A nanobody against a Eubacteriales transporter

The target, a Eubacteriales transporter or possibly one domain of it: MFNLFNQSRANRRPPSGPPPNFVPTKGQGKKMNLNAAPLGGNNPATMAVDPGAIFPCVNRFVYIWPTNGPGFWAFVTFVGRRSIAGWRFGRRGFRYFGMDLRNIEEFFCN

The starting nanobody, numbered sequentially along its chain: QVQLQESGGGLVQAGGSLRLSCAASGSISSDDLMGWYRQAPGKQREFVAISGSGSISYAGSVKGRFTISRDNAKNTVYLQMNSLEPEDTAVYYCNVNNDRDQYWGQGTQVTVSA

Predicted structure:
């Protein structure tokens, strides 16, 4: 039985249209670490990573402020336990990308 | 590979309750994201609830009415659906995401009559 829903790879096509033509103001989004208290159990020094916070944004445009570097629009197609993947919008159009959740400071789901 | 089997769907009157189950087998970790989506006829599949990494998230339309829970010993995720409305009628799909791969079940029909 051949079932495309159970394939191991995310959709490899970029979105058909451009991202929103605005840039949200930092603070309008959600922090990746919504819980500033130490993690339950062990405290890995800095912050909890919560993939559940960004998971509702799958198949949507998301503006991402990385912990290091400028913000950008992306079309998120996959959220895993430690990373996201999708299509980053840049000067040359969409490029496939993956990103560790710990490198996201804040995101705005459009 | 991960295989997912949903159960617990059916016909229920508005205001009623159902509990969905999804058993996962194969190469699965207790840290993988497990959750639920749904798709009504003629509509796109939409997010319902996710359990992962010690956190839980819900779609706004089901918050307060639906509760996701997880039994890691059985690799099973549950969706308790209370105060059901006709607008909750859909095929409900179980979903598992690991580090890079996404898996779906075959779906279970939930029908809420007025």
């Amino acid at each position: 039985m051949f079932n495309l829903f159970n394939q191991s790879r995310a959709n490899r096509r970029p979105p058909s249209g451009p991202p929103p033509n605005f840039v949200p103001t930092k603070g309008q989004g959600k922090k990746m670490n919504l819980n500033a208290a130490p993690l339950g159990g062990n405290n890995p020094a800095t912050m909890a990573v919560d993939p559940g916070a960004i998971f509702p944004c799958v198949n949507r445009f998301v503006y991402i402020w990385p912990t290091n570097g400028p913000g950008f629009w992306a079309f998120v197609t996959f959220v895993g336990r430690r990373s996201i993947a999708g299509w980053r919008f840049g000067r040359r159009g969409f490029r496939y990308f993956g990103m560790d959740l710990r490198n996201i400071e804040e995101f705005f789901c459009n | 590979q991960v295989q997912l089997q949903e159960s617990g769907g059916g016909l229920v009157q508005a205001g009623g309750s159902l509990r969905l189950s999804c058993a996962a087998s194969g190469s699965i970790s207790s840290d993988d994201l497990m959750g639920w989506y749904r798709q009504a006829p003629g509509k796109q599949r939409e997010f319902v609830a996710i359990s992962g990494s010690g956190s839980i998230s819900y779609a706004g339309s089901v918050k307060g009415r639906f509760t996701i829970s997880r039994d890691n010993a059985k690799n099973t995720v549950y969706l308790q659906m209370n105060s059901l409305e006709p607008e909750d009628t859909a095929v409900y799909y179980c979903n598992v995401n690991n580090d890079r791969d996404q898996y779906w079940g075959q779906g279970t029909q939930v029908t809420v009559s007025a």

The target site includes a helical stretch carrying P51, G52, F55 and P56, a strand carrying F78 and V79, and loop residues D50, G80 and R81. The binder's L33, Y37, F47 and I50 gather around target F55, while its D32 and D99 pair with target R81. All structures and binding effects here are computed and would need testing at the bench.

Each candidate is compared with the baseline, the best design so far. Substitutions always refer to the binder.

D32->F replaces a CDR1 aspartate that forms a salt bridge with target R81. Predicted binding is weaker, and no reliable binding mode emerges. Phenylalanine cannot balance arginine's positive charge, which probably explains the loss.

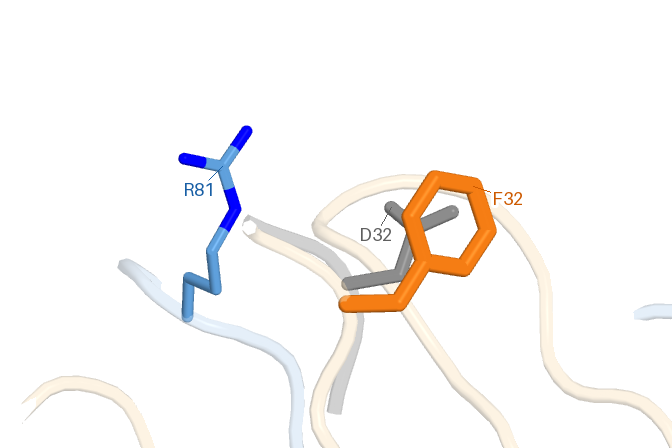
D32->F near target R81, with the old side chain gray, the new one orange and target residues blue. Each close-up shows one of several predicted models, with close polar atoms joined by dashes; the discussion ignores those that don't recur across predictions.

I56->T alters a CDR2 residue with no lasting hold on the target. The candidate ranks about level with the baseline, which stays. Threonine makes no stable contact either, so this position probably contributes little.

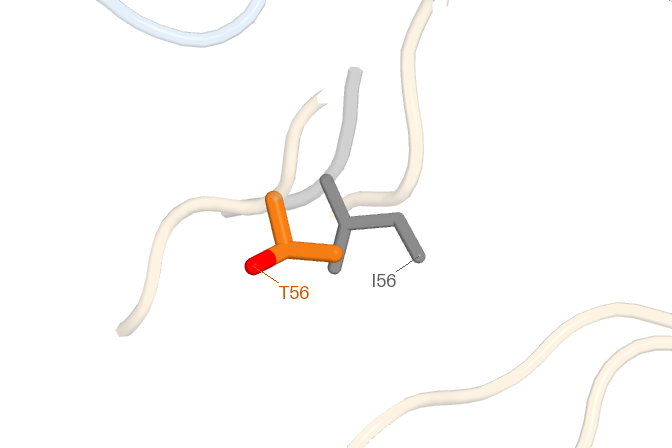
I56->T, with no target residue close enough to draw.

I50->V/G52->L changes two CDR2 residues: I50 rests against target F55, and binder G52 has no consistent contact. The pair is predicted to diminish binding. The complex is too uncertain to show new contacts, and neither change can be singled out.

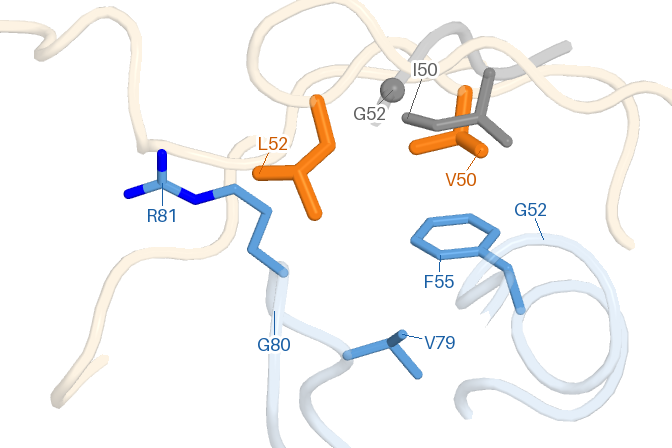
I50->V/G52->L with target G52, F55, V79, G80 and R81.

In S55->M/D99->Q/R100->N, the old CDR2 serine hydrogen-bonds to target D50. In CDR3, D99 forms salt bridges with target R81 and R82, and R100 grazes target F78. This candidate ranks lower and has no dependable placement. Losing the serine's hydroxyl or the aspartate's charge could each be responsible.

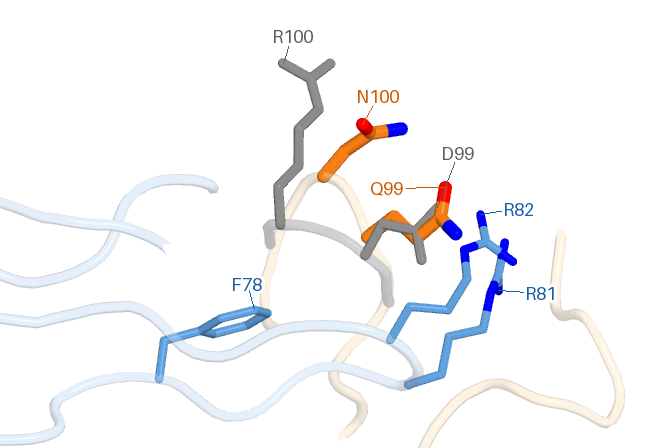
D99->Q/R100->N laid onto the baseline's pose, with target F78, R81 and R82.

S29->G/D101->L involves two marginal contacts, S29 in CDR1 with target R81 and D101 in CDR3 with target R9 and F78. It is predicted to destabilize the complex, whose arrangement becomes uncertain. Such faint contacts do not explain the result.

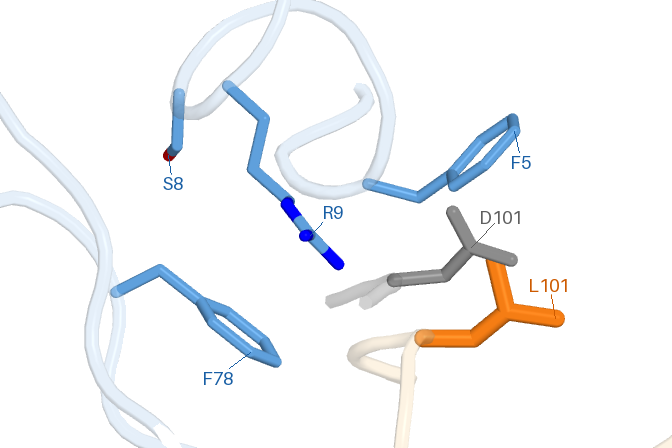
D101->L with target F5, S8, R9 and F78.

D31->E/D99->E lengthens two acidic side chains. D31 in CDR1 brushes target R81, while D99 lies against it and pairs with both R81 and R82. Predicted binding is essentially unchanged, and the baseline stays. E31 remains peripheral and E99 keeps both salt bridges, suggesting that these flexible arginines accept an acid of either length.

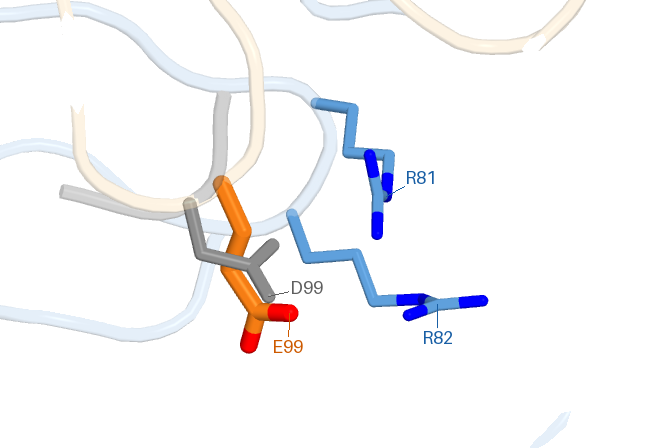
D99->E with target R81 and R82.

D31->T/L33->F/D101->Q revisits the lightly engaged D31 and D101 and changes L33, a CDR1 residue that contacts target P51, F55, V79, G80 and R81. The combination is predicted to boost binding and becomes the baseline.

T31 hydrogen-bonds to target R81, including through its own backbone. F33 keeps leucine's partners except V79, and Q101 just reaches target Q7. Binder S53 now leans on target R81, and binder D99 gains contact with target G80 and a hydrogen bond to the R81 backbone. An aromatic ring plausibly suits the nonpolar P51 and F55 patch, but the three substitutions share the credit.

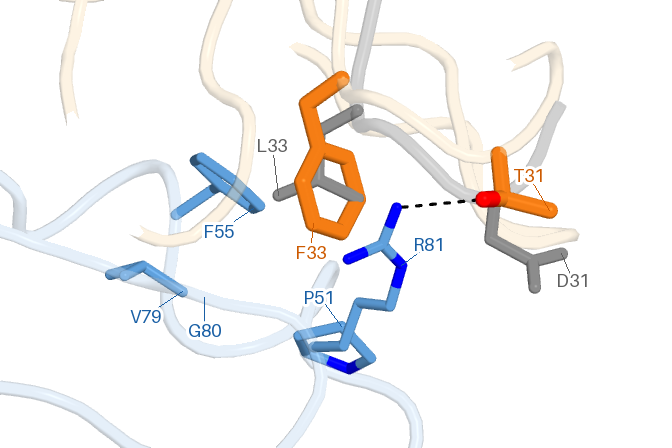
D31->T/L33->F with target P51, F55, V79, G80 and R81.

S53->G removes the CDR2 side chain that now touches target R81. Predicted binding is much weaker, with no convincing docked structure. Beyond the lost contact, glycine next to binder G52 may leave the loop too flexible.

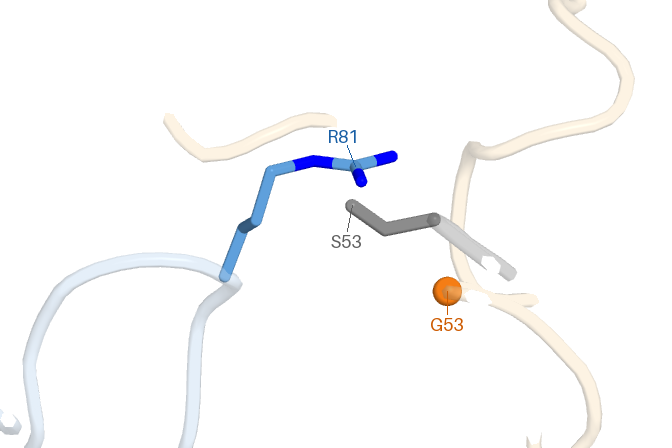
S53->G with target R81.

S29->R/N97->R puts arginine in place of S29, now without a regular partner, and N97, a CDR3 residue that sits against target F78 and hydrogen-bonds to the V79 backbone. The candidate ranks far lower and cannot be placed reliably. A long side chain may not fit against that strand, and added positive charge may repel the target's arginines, though the two changes are not separated.

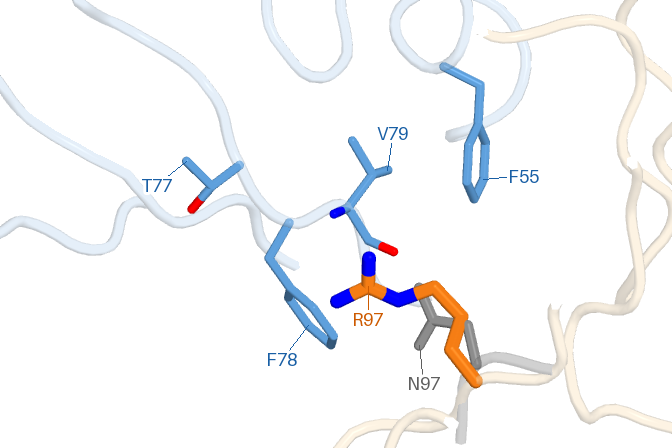
N97->R laid onto the baseline's pose, with target F55, T77, F78 and V79.

I50->V, alone this time, trims one carbon from a side chain touching target F55. It is predicted to stabilize the complex and is carried forward. Valine keeps the same contact. It may fit better beside the binder's bulky F33, although the contacts do not show why.

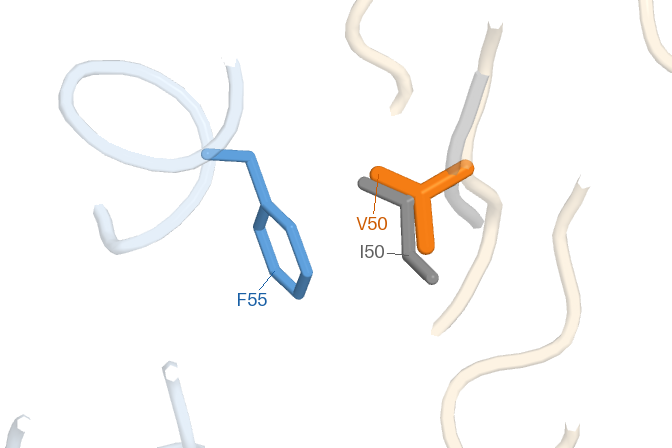
I50->V with target F55.

G52->L adds a side chain at a CDR2 position that still has no steady partner. Predicted binding drops sharply, and the pose is unresolved. With V50 already present, this points to leucine as the likely trouble in the earlier pair. The loop, with serine at 53, may need a backbone shape that glycine adopts more easily.

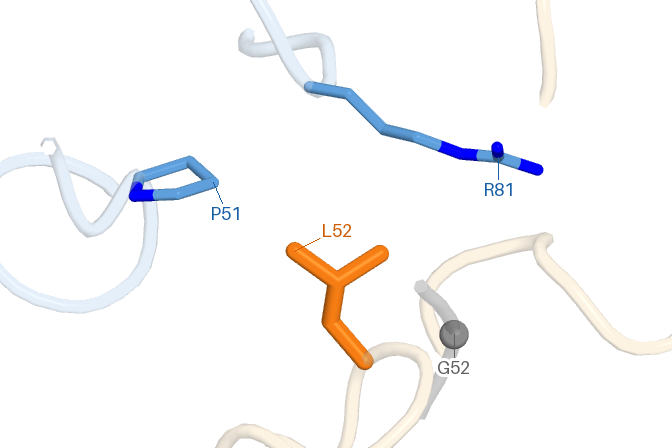
G52->L with target P51 and R81.

S53->P exchanges the serine beside target R81 for a rigid ring. This candidate ranks far below the baseline and yields no trustworthy pose. Proline restricts the backbone, perhaps in a way that suits this glycine-containing loop poorly.

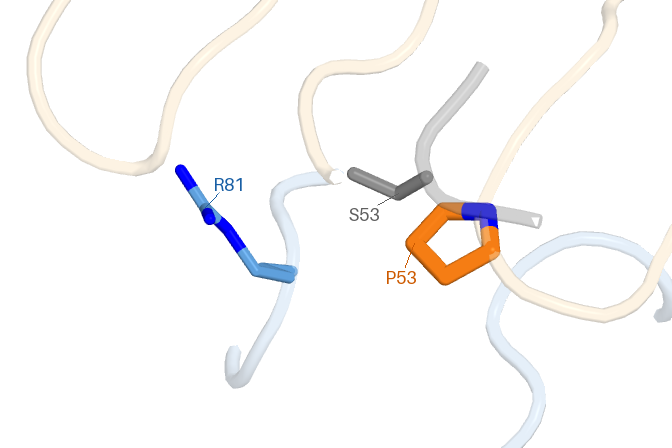
S53->P with target R81.

N98->D gives a negative charge to a CDR3 residue that only skims target R81. Predicted binding is stronger, and D98 joins the baseline. Its contact remains just as slight, so any benefit may come from longer-range attraction to target R81 and R82.

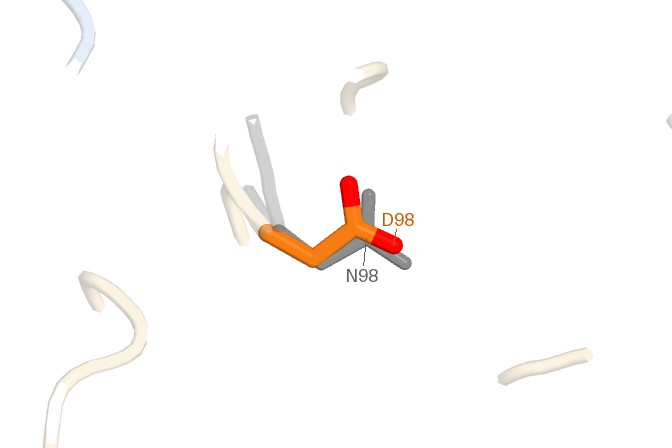
N98->D, with no target residue close enough to draw.

S53->P is tried on the baseline carrying D98, where the serine still meets target R81. It ranks lower, though by less than before. P53 has no persistent target contact, while binder D99 gains a backbone hydrogen bond to target R9. That bond apparently does not offset the lost contact or altered loop shape.

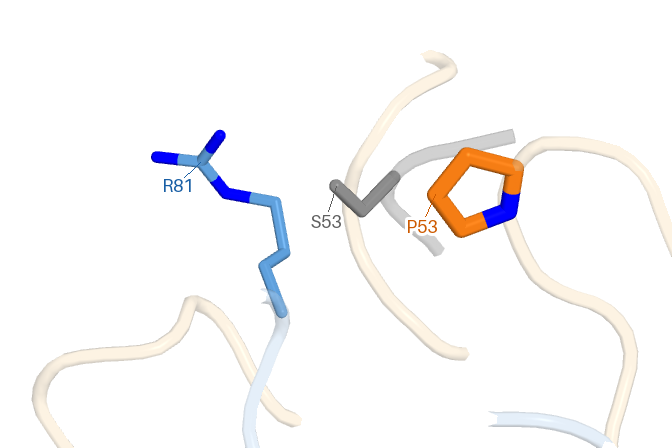
S53->P in the D98 background, with target R81.

F33->K/Y103->Q replaces the ring that contacts target P51, F55, G80 and R81, along with a CDR3 tyrosine that has no stable partner. The pair is predicted to diminish binding greatly, leaving no well-defined complex. Lysine is the likelier cause, since it brings positive charge to a nonpolar patch beside an arginine, but it is not tested alone.

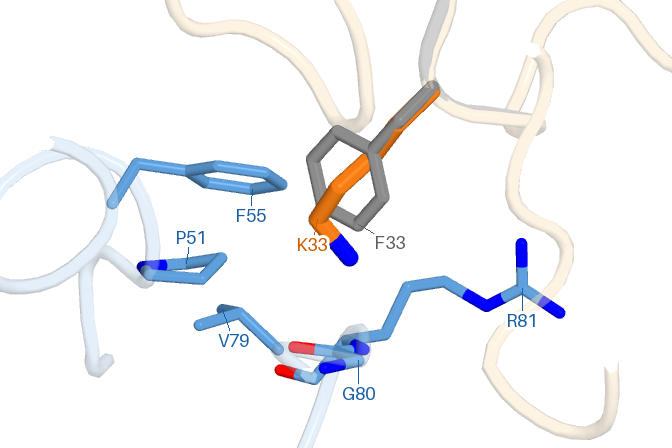
F33->K laid onto the baseline's pose, with target P51, F55, V79, G80 and R81.

G52->L/S53->P changes the CDR2 neighbors together, the glycine without a lasting contact and the serine against target R81. The candidate ranks higher and becomes the baseline. L52 nestles against target P51 and G52, P53 makes no steady contact, and the binder's framework F47 gains target V58. Each substitution ranked lower without the other, so proline may shape the loop to present leucine, whose new contacts could repay the loss of serine.

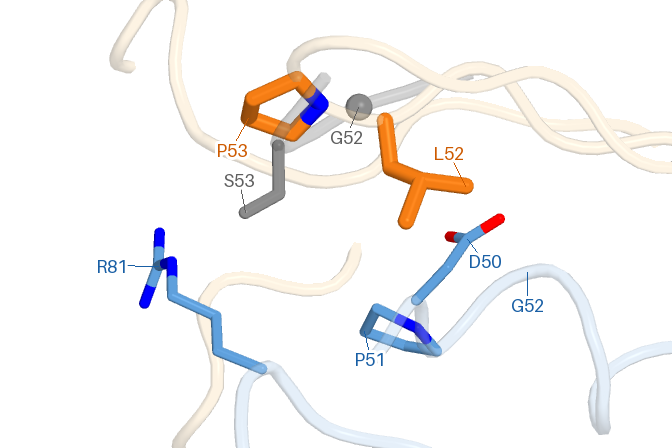
G52->L/S53->P with target D50, P51, G52 and R81.

The best design carries D31->T/L33->F/I50->V/G52->L/S53->P/N98->D/D101->Q. It ranks far above the start, and its interface is predicted with confidence.

Its sequence is: QVQLQESGGGLVQAGGSLRLSCAASGSISSTDFMGWYRQAPGKQREFVAVSLPGSISYAGSVKGRFTISRDNAKNTVYLQMNSLEPEDTAVYYCNVNDDRQQYWGQGTQVTVSA

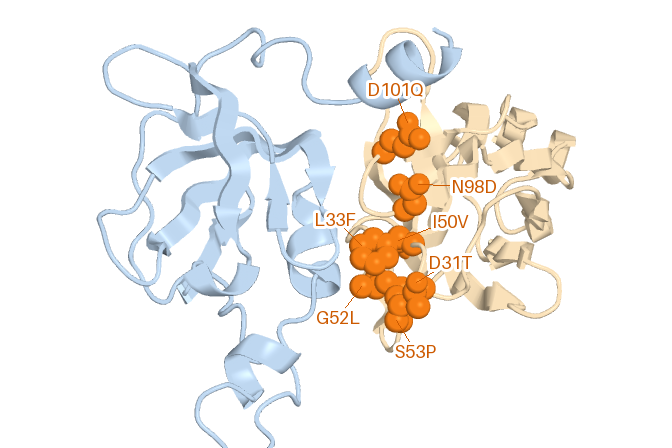
The final complex, with the target pale blue, the binder pale orange and side chains that differ from the start as orange spheres.

Against this target, the predictions favor nonpolar side chains over the patch running from P51 to V58. The binder supplies aromatic F33, compact V50, framework Y37 and F47, and L52 when accompanied by P53. Around target R81, they favor acids and hydrogen-bonding groups: binder T31, D32, D98 and an acid at 99, where glutamate appears to serve as well as aspartate.

Small polar residues complete the modelled interface. Binder S55 bonds to target D50, S57 to the backbone of target G52, and N97 to the backbone of target V79, while N97 and Q102 both rest on target F78.

The predictions argue against replacing the acid at binder position 32 with a nonpolar ring, placing glycine at 53, or introducing L52 or P53 without its partner. They also caution against positive charge at 33 or 97, although each was tried only alongside another substitution.